Mutating a nanobody against a Dyella antitoxin domain

The target was an antitoxin Xre/MbcA/ParS-like toxin-binding domain-containing protein from Dyella, possibly just one domain of it. Its binding site combined largely hydrophobic helical surfaces with neighboring loops.

Target sequence: MSNSLLLRILALAERIEPDREAIWEWFFRTPISPYGRTAYELGQDGEGDAVIAFLERAIEASNTSHLDVIPAQAGIL

Starting nanobody (VHH, 115 residues): QLQLVESGGGLVQAGGSMRLSCAASRNVIIVLMGWHRQAPGKQRELVAKIKRGETNYADSVKGRFTISRDNTKNTVYLQMNSLKVEDTAVYYCAALTLGDPDPYWGQGTQVTVSS

This is the structural model for those sequences.
Amino acid sequence: MSNSLLLRILALAERIEPDREAIWEWFFRTPISPYGRTAYELGQDGEGDAVIAFLERAIEASNTSHLDVIPAQAGIL
Amino acid sequence: QLQLVESGGGLVQAGGSMRLSCAASRNVIIVLMGWHRQAPGKQRELVAKIKRGETNYADSVKGRFTISRDNTKNTVYLQMNSLKVEDTAVYYCAALTLGDPDPYWGQGTQVTVSS
């Protein structure tokens, strides 16, 4: 995986989680649905855009009063 | 596989207080956590949610309920004060994690407020 891709992934993740040790543990050990693979594995396999898209969606859910991606309807967070 | 473990429900008199807890079964990055409730014959509704210390509440509970999070335990709490009979419902914990685009749900805990 390129250094620029790695730096981009880490910068996006830091917007959600300020603890760098937690980010590295997530990067290497947390499978991302629906892929069933970690951010590290996806990036090594040339699928870094999928990791970026996942992180951008998570940032949007965390930063906006508009939860359009996650409906505020009863039964859905 | 992540599980959300809820506790703290039960029977309480109107005007009383109750604290619900919800803990994630493993250490994960939590993007957003919250509580929903469903009264008999009604739609499930959002009660409260929290992300990085920012909180949001349904109008019906503002000033009475407080959501908080213990990041060291991946645990969220709902402190419910000045309880009313209309707060009677099954309360569900939900969490969005940095590993799954779909939220996880707890099994629900019954809160019953008697007059």

Numbering is sequential along each chain and follows no antibody scheme. All structures and binding changes here were computed, and none was measured.

At the start, the nanobody's CDR3 set Leu98 against target Ile16, Trp26, Phe54 and Leu55, then ran past target Ser33. From CDR1, Ile29 met target Glu17 and Trp26, and Val31 met target Ala58 and Ser62. From CDR2, Lys51 reached target Ser62 and Arg52 reached target Pro18.

1. The binder was changed by D100L in CDR3, and what followed for predicted binding was a large impairment. Asp100 had rested against target Ser33, whereas the leucine mutant could not be placed reliably on the target. A branched hydrocarbon may have been a poor partner for that small polar residue. The starting design remained the running best.

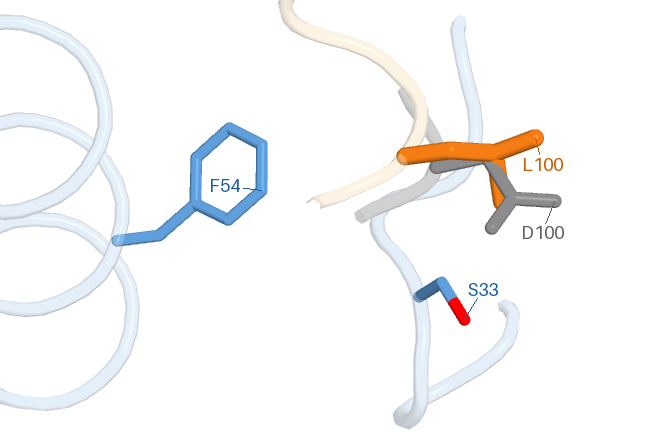
D100L beside target Ser33 and Phe54, with the old side chain gray, the new one orange and target residues blue. These views use one predicted model apiece and draw its polar contacts as dashes; the text follows the consensus of the predictions, so the two can differ.

2. The L98S substitution in CDR3 sharply reduced predicted affinity and was dropped. Leu98 had nestled among target Ile16, Trp26, Phe54 and Leu55, with its backbone hydrogen-bonded to Trp26. Serine gave no dependable binding arrangement, probably because its short polar side chain could not cover this hydrophobic patch.

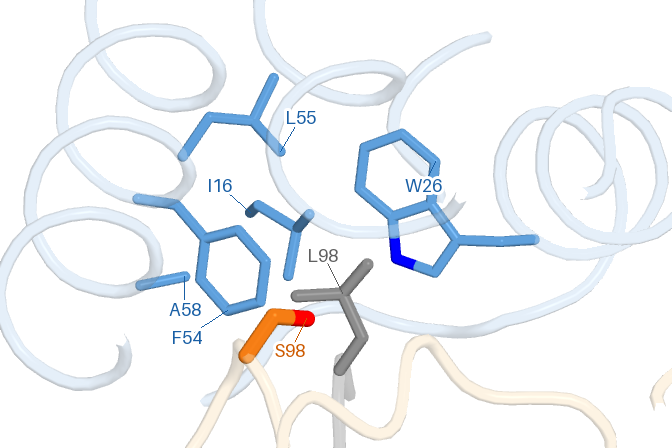
L98S with target Ile16, Trp26, Phe54 and Leu55.

3. Under I29H, K51N and T97M, one in each CDR, modelled binding was far worse. Ile29 had lain against target Glu17 and Trp26, Lys51 had hydrogen-bonded to the backbone of target Ser62, and Thr97 had grazed target Phe54. The mutant's placement was uncertain, and no single mutation could be blamed. None was kept.

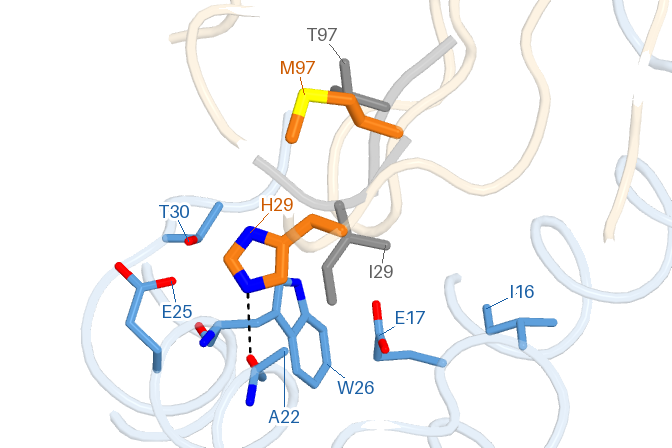
I29H and T97M with target Glu17, Ala22, Trp26 and Thr30.

4. Modeling suggested that, upon L96F in CDR3, the binder lost a great deal of affinity. Leu96 had only brushed target Ala61, yet phenylalanine left no convincing complex. That light contact did not explain the loss, though a rigid ring may have disturbed the loop's fit. Leucine stayed.

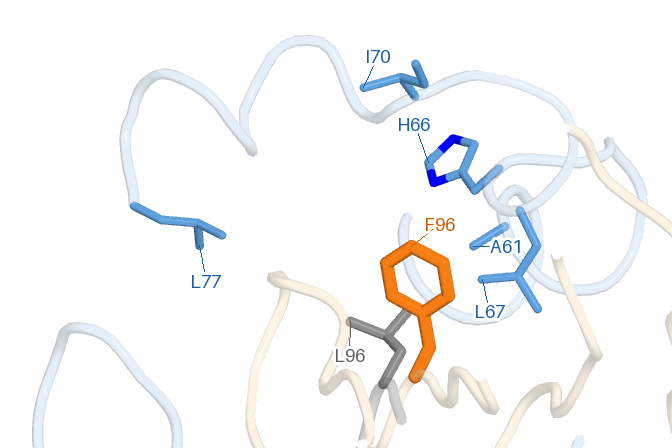
L96F with target Ala61, His66, Leu67 and Ile70.

5. The model said D100S greatly strengthened the interface, and this mutant became the running best. Where Asp100 had pressed against target Ser33, serine only skimmed Ser33 and Phe54. The nanobody shifted: framework Leu46 met target Leu67, CDR2 Lys49 hydrogen-bonded to the backbone of target His66, and Pro101 left target Ser33. Leucine had also removed the charge, so the benefit plausibly came from a small polar residue letting the binder settle differently.

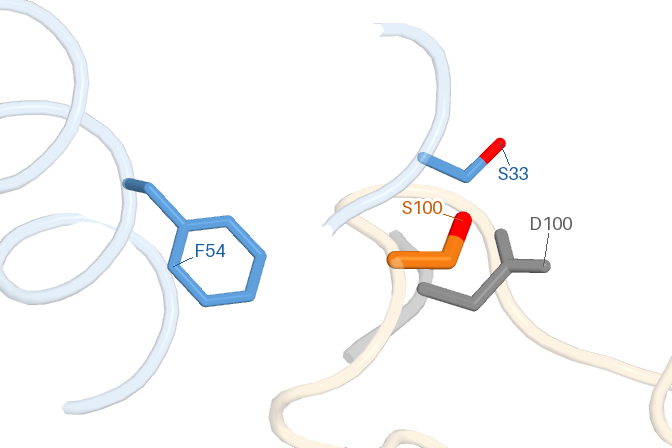
D100S with target Ser33 and Phe54.

6. The new running best was changed by T97V in CDR3, and the predicted result was severely impaired binding. Thr97 had made only glancing contact with target Phe54, and the valine mutant had no reliable placement. Valine has nearly threonine's shape with a methyl replacing the hydroxyl, so that hydroxyl may have supported the loop's conformation. Threonine was retained.

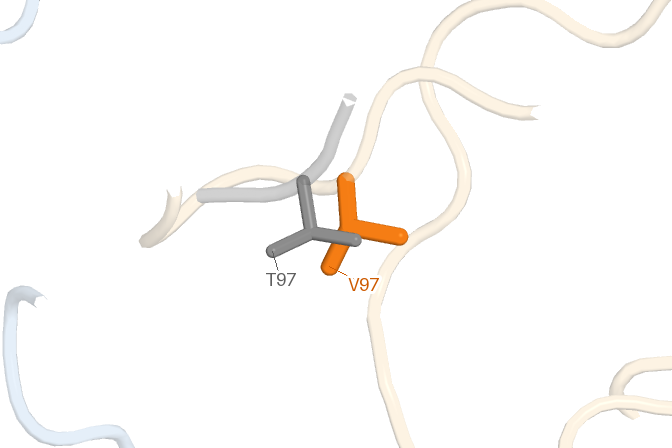
T97V, with no target residue near enough to be drawn.

7. The CDR3 substitutions A94K, T97W and D102T together greatly reduced computed affinity and were discarded. Lys94 hydrogen-bonded to target His66 where alanine had no stable contact, Trp97 lay against target Thr30 instead of grazing Phe54, and position 102 stayed unengaged. As the binder moved, Ile29 gained target Ala22 and Arg52 bonded to the backbone of target Arg15. However, Val31 lost target Ala58 and Ser62, and Leu46 lost target Leu67. The new contacts apparently did not repay the lost packing.

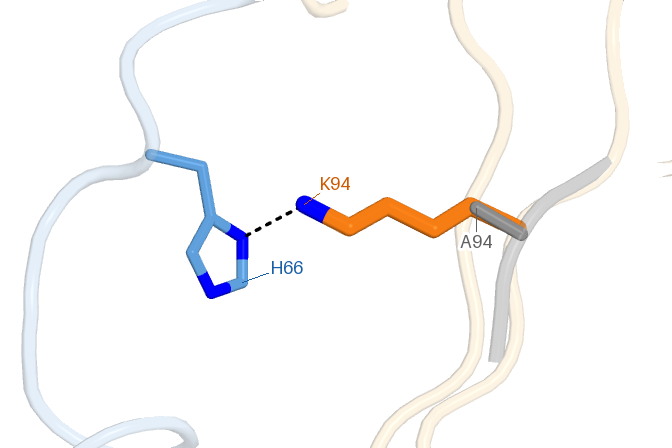
A94K with target His66, the old binder laid onto the new pose.

8. Under S100Y, binding was predicted to be much worse, so serine stayed. Ser100 had lightly touched target Ser33 and Phe54, while tyrosine yielded no trustworthy complex. Together with the leucine result, this suggested little tolerance for bulk here, even in a side chain that kept a hydroxyl.

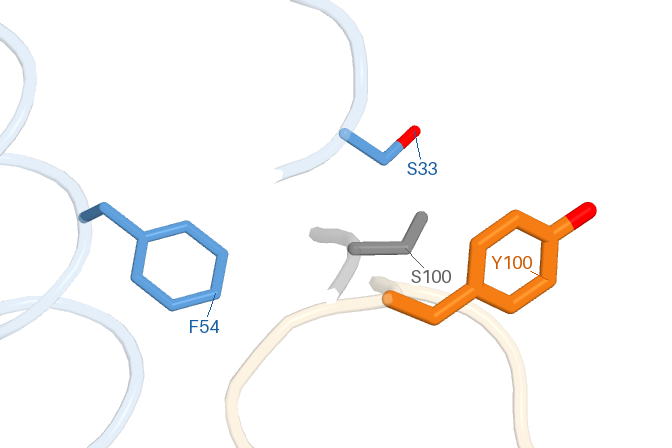
S100Y with target Ser33 and Phe54.

9. Modeling suggested that, upon V31I, T55P and P103D, the binder lost much of its affinity. CDR1 Val31 had sat against target Ala58 and Ser62, CDR2 Thr55 had no lasting contact, and CDR3 Pro103 had just reached target Leu77. The mutant could not be positioned with confidence and was dropped. Crowding at position 31 was one possible cause, but adding one proline and removing another could also have altered the backbone.

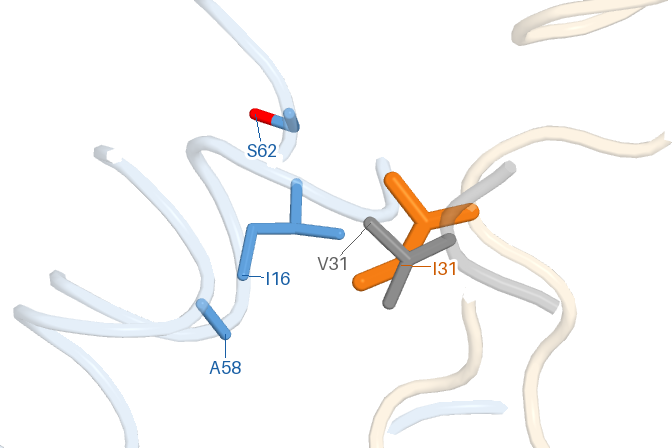
V31I with target Ile16, Ala58 and Ser62.

10. The model said L98R drastically weakened the interface, and the running best stood. Leucine's fit among target Ile16, Trp26, Phe54 and Leu55 gave way to an undefined binding mode. Burying a charge among such residues is costly. With both a short polar and a long charged replacement faring badly, the patch appeared to need a hydrophobic partner.

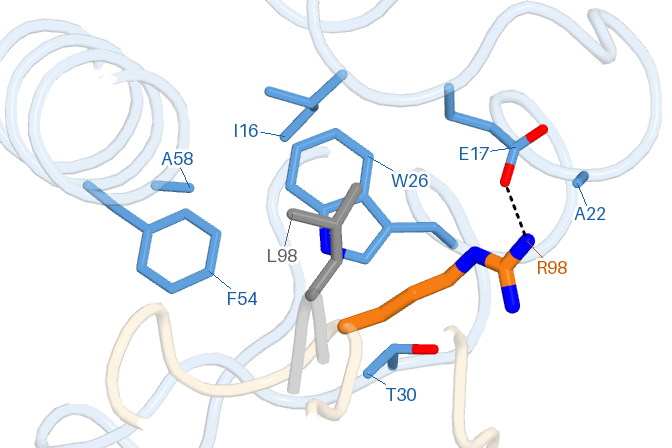
L98R with target Ile16, Glu17, Trp26 and Phe54.

11. The binder was changed by Y57R in CDR2 and G99N and P101L in CDR3, and what followed was enhanced predicted binding. Asn99 kept glycine's backbone hydrogen bond to target Ser33 and added contact with target Thr30. Leu101 kept proline's contact with target Phe54, reached target Pro34 and formed its own backbone bond to Ser33, perhaps because leucine has the amide hydrogen that proline lacks. Position 57 had no stable contact before or after. Elsewhere, Arg52 bonded to the backbone of target Arg15, and Val31 lost target Ser62. The mutations' effects could not be separated, and all three entered the running best.

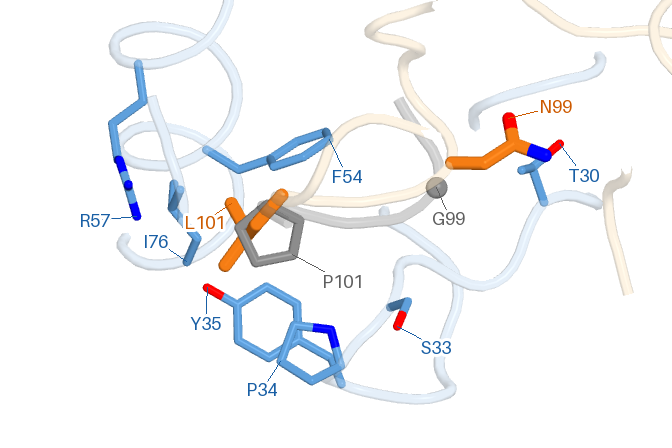
P101L and G99N with target Thr30, Ser33, Pro34 and Phe54.

12. The N99F substitution reduced predicted affinity and was not kept. Phenylalanine left target Thr30 and Ser33 for target Ala13, Ile16, Glu17, Trp26, Phe54 and Leu55, largely the patch Leu98 already served. In the shifted complex, Leu101 gained target Arg57 but lost target Pro34 and its bond to Ser33. The ring seemed to draw CDR3 into a less favorable arrangement despite its own extensive packing.

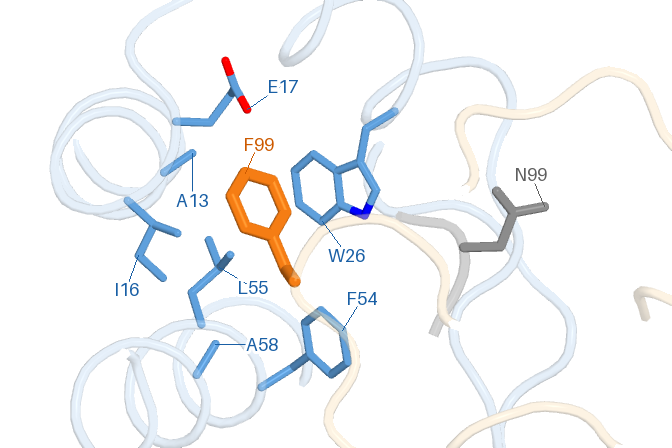
N99F with target Ile16, Trp26, Phe54 and Leu55, the old binder laid onto the new pose.

13. Under N99S, modelled binding was essentially unaffected, and Asn99 stayed. Serine preserved the backbone bond to target Ser33 and traded contact with target Thr30 for a hydrogen bond to the backbone of target Pro31. The binder shifted, and Leu101 again left target Ser33 and Pro34, now for Arg57 and Ala58. Those Leu101 contacts therefore looked replaceable, at least while a small polar residue at 99 held the target loop.

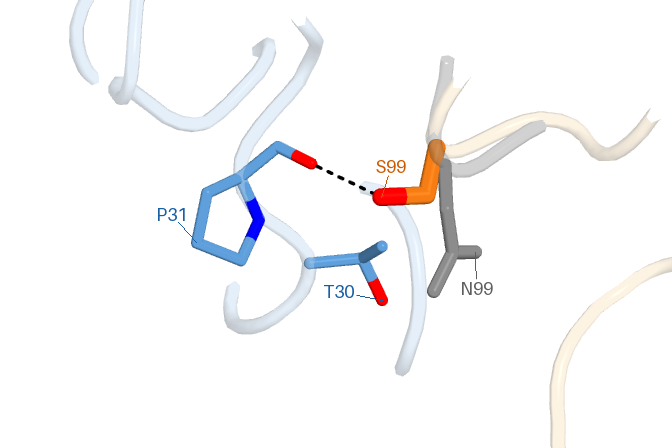
N99S with target Thr30 and Pro31.

14. Modeling suggested that, upon L96T, the binder lost affinity, so it was set aside. Leucine's faint contact with target Ala61 disappeared. The binder moved, with Val31 regaining target Ser62 and Leu101 exchanging target Ser33 and Pro34 for Arg57 and Ala58. That same exchange had been tolerated with N99S, so it hardly explained the loss. Since both phenylalanine and threonine did worse, position 96 seemed to suit a medium-sized aliphatic side chain.

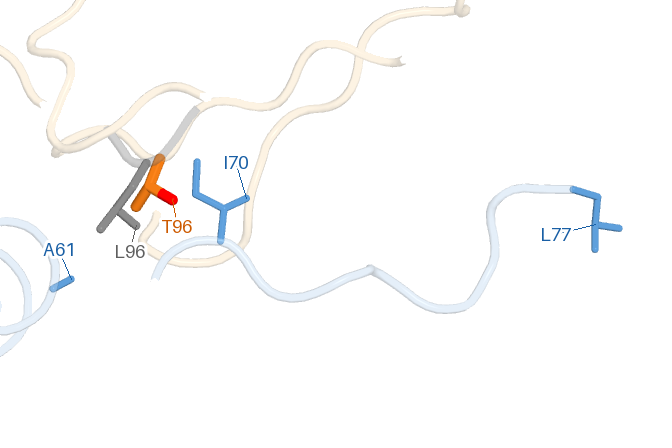
L96T with target Ala61, Ile70 and Leu77.

15. The model said K49T in CDR2 left the interface about as strong as before. Lys49 had lain against target His66 and bonded to its backbone, whereas threonine hydrogen-bonded to target Ser65. Binder Leu32 also gained target Ser65, and Pro103 gained target Leu67. One polar arrangement apparently stood in for another, and the running best kept lysine.

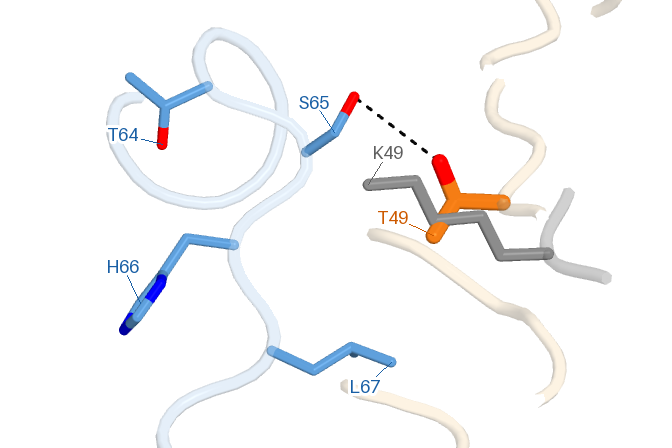
K49T with target Thr64, Ser65, His66 and Leu67.

16. The binder was changed by I29G, K51S and L101Y, and the computed consequence was impaired binding. Gly29 offered only a backbone hydrogen bond to target Glu17, where isoleucine had covered Glu17, Ala22 and Trp26. Ser51 kept lysine's interactions with target Ser62 but lost its bond to Asn63. Tyr101 held target Ser33 and Phe54 while swapping Pro34 for packing and a backbone bond with Arg57. After the accompanying shift, binder Leu32 met target Ala61 and Ile70, binder His36 bonded to the Ile70 backbone, and Leu98 lost target Leu55. Thinner coverage of the hydrophobic patch may have outweighed the gains, and the set was dropped.

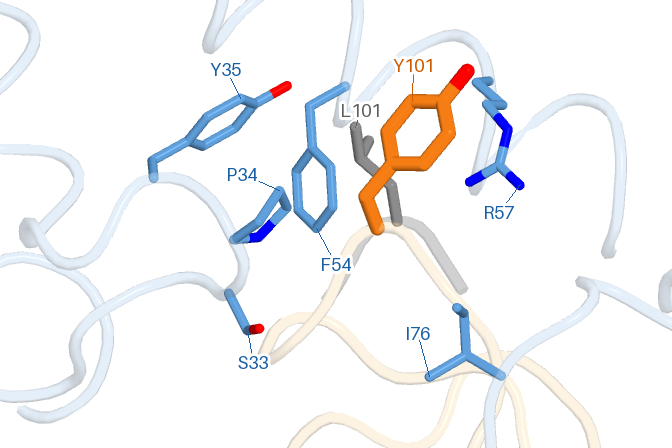
L101Y with target Ser33, Pro34, Phe54 and Arg57.

17. The V31S, R52Y and P103F substitutions strongly reduced expected affinity and were not carried forward. Val31 had fitted against target Ile16 and Ala58, Arg52 had bonded to the backbone of target Arg15, and Pro103 had grazed target Val69. No dependable complex emerged. Lost hydrophobic contact, a lost hydrogen bond or added aromatic bulk could each have contributed.

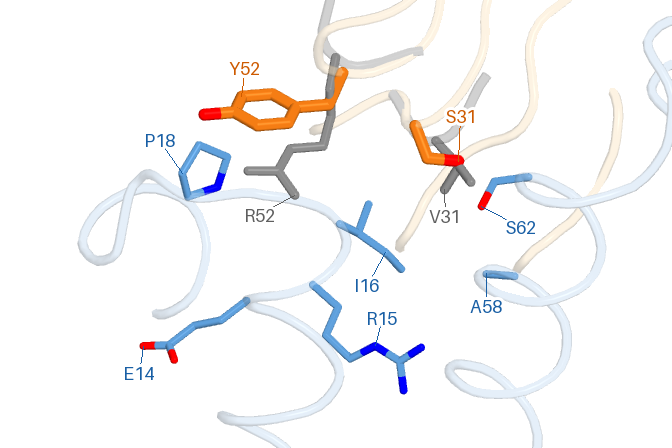
R52Y and V31S with target Arg15, Ile16, Pro18 and Ala58, the mutant laid onto the earlier design's pose.

18. Under I30Y, R57Y and N99I, predicted binding was far worse, leaving the running best unchanged. CDR1 Ile30 had brushed target Ile16, binder Arg57 had no persistent contact, and Asn99 had engaged target Thr30 and Ser33. The mutant's position was unresolved. A hydrophobic residue at 99 echoed N99F, but the new ring at 30 or the reversion at 57 could also have mattered.

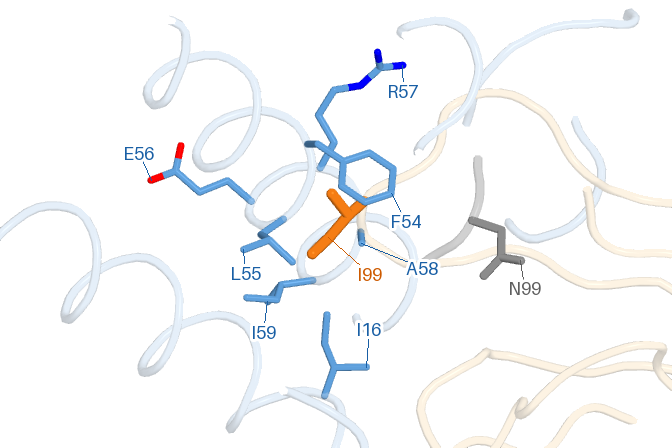
N99I with target Ile16, Phe54, Leu55 and Ala58, the mutant laid onto the earlier design's pose.

19. Modeling suggested that, upon M33A in CDR1, the binder gained affinity, making this the running best. Neither methionine nor alanine touched the target consistently, so the contacts did not explain the gain. Trimming a long side chain might have let neighboring binder residues settle more comfortably.

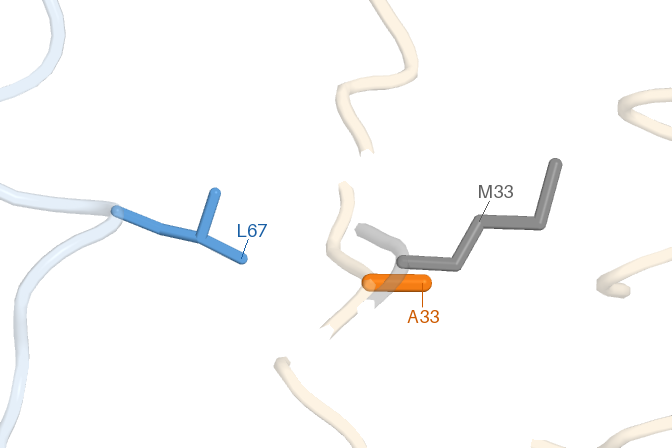
M33A with target Leu67.

The best design overall carried M33A, Y57R, G99N, D100S and P101L. It was predicted to bind far better than the start, with a confidently modelled interface.

Final sequence: QLQLVESGGGLVQAGGSMRLSCAASRNVIIVLAGWHRQAPGKQRELVAKIKRGETNRADSVKGRFTISRDNTKNTVYLQMNSLKVEDTAVYYCAALTLNSLDPYWGQGTQVTVSS

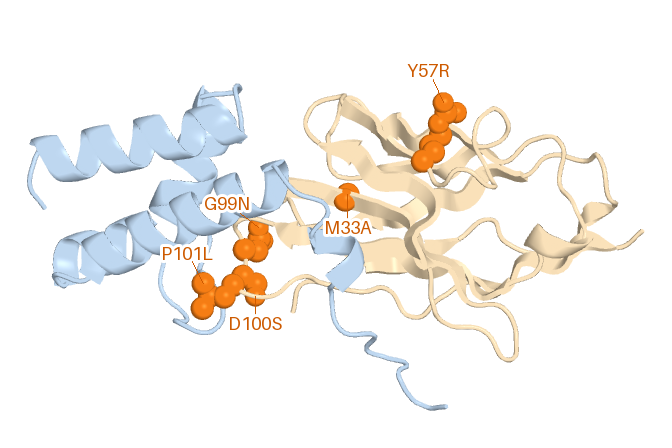
The whole final complex, with the target pale blue, the binder pale orange and side chains that differ from the start as orange spheres.

The predictions favored a binder built around hydrophobic Leu98, seated among target Ile16, Trp26, Phe54 and Leu55. Beside it they preferred a compact polar residue at 99, asparagine or serine, with its backbone bonded to target Ser33, and a small serine at 100. Leu101, though never tested alone, bonded to the same target backbone and covered Pro34, Tyr35 and Phe54. Binder Leu96, Thr97 and Ala33 were preferred despite little or no direct contact.

Around that center, the favored model placed aliphatic Ile29 against target Glu17 and Trp26, and Val31 against target Ile16 and Ala58. Basic side chains supplied polar links: Lys51 to target Asn63, Arg52 to the backbone of target Arg15, and framework Lys73 in a salt bridge with target Glu17. Binder Leu46 covered target Leu67 and Asp68, while Ala94, Pro103 and Trp105 gathered around target Ile70. None of these outer positions was mutated alone, so their individual importance remained uncertain. Position 49 accepted either lysine or threonine.

The predictions argued against polar or charged residues at binder position 98, bulky hydrophobic ones at 99 or 100, removing the hydroxyl at 97, and replacing Leu96 with either an aromatic ring or a shorter polar side chain.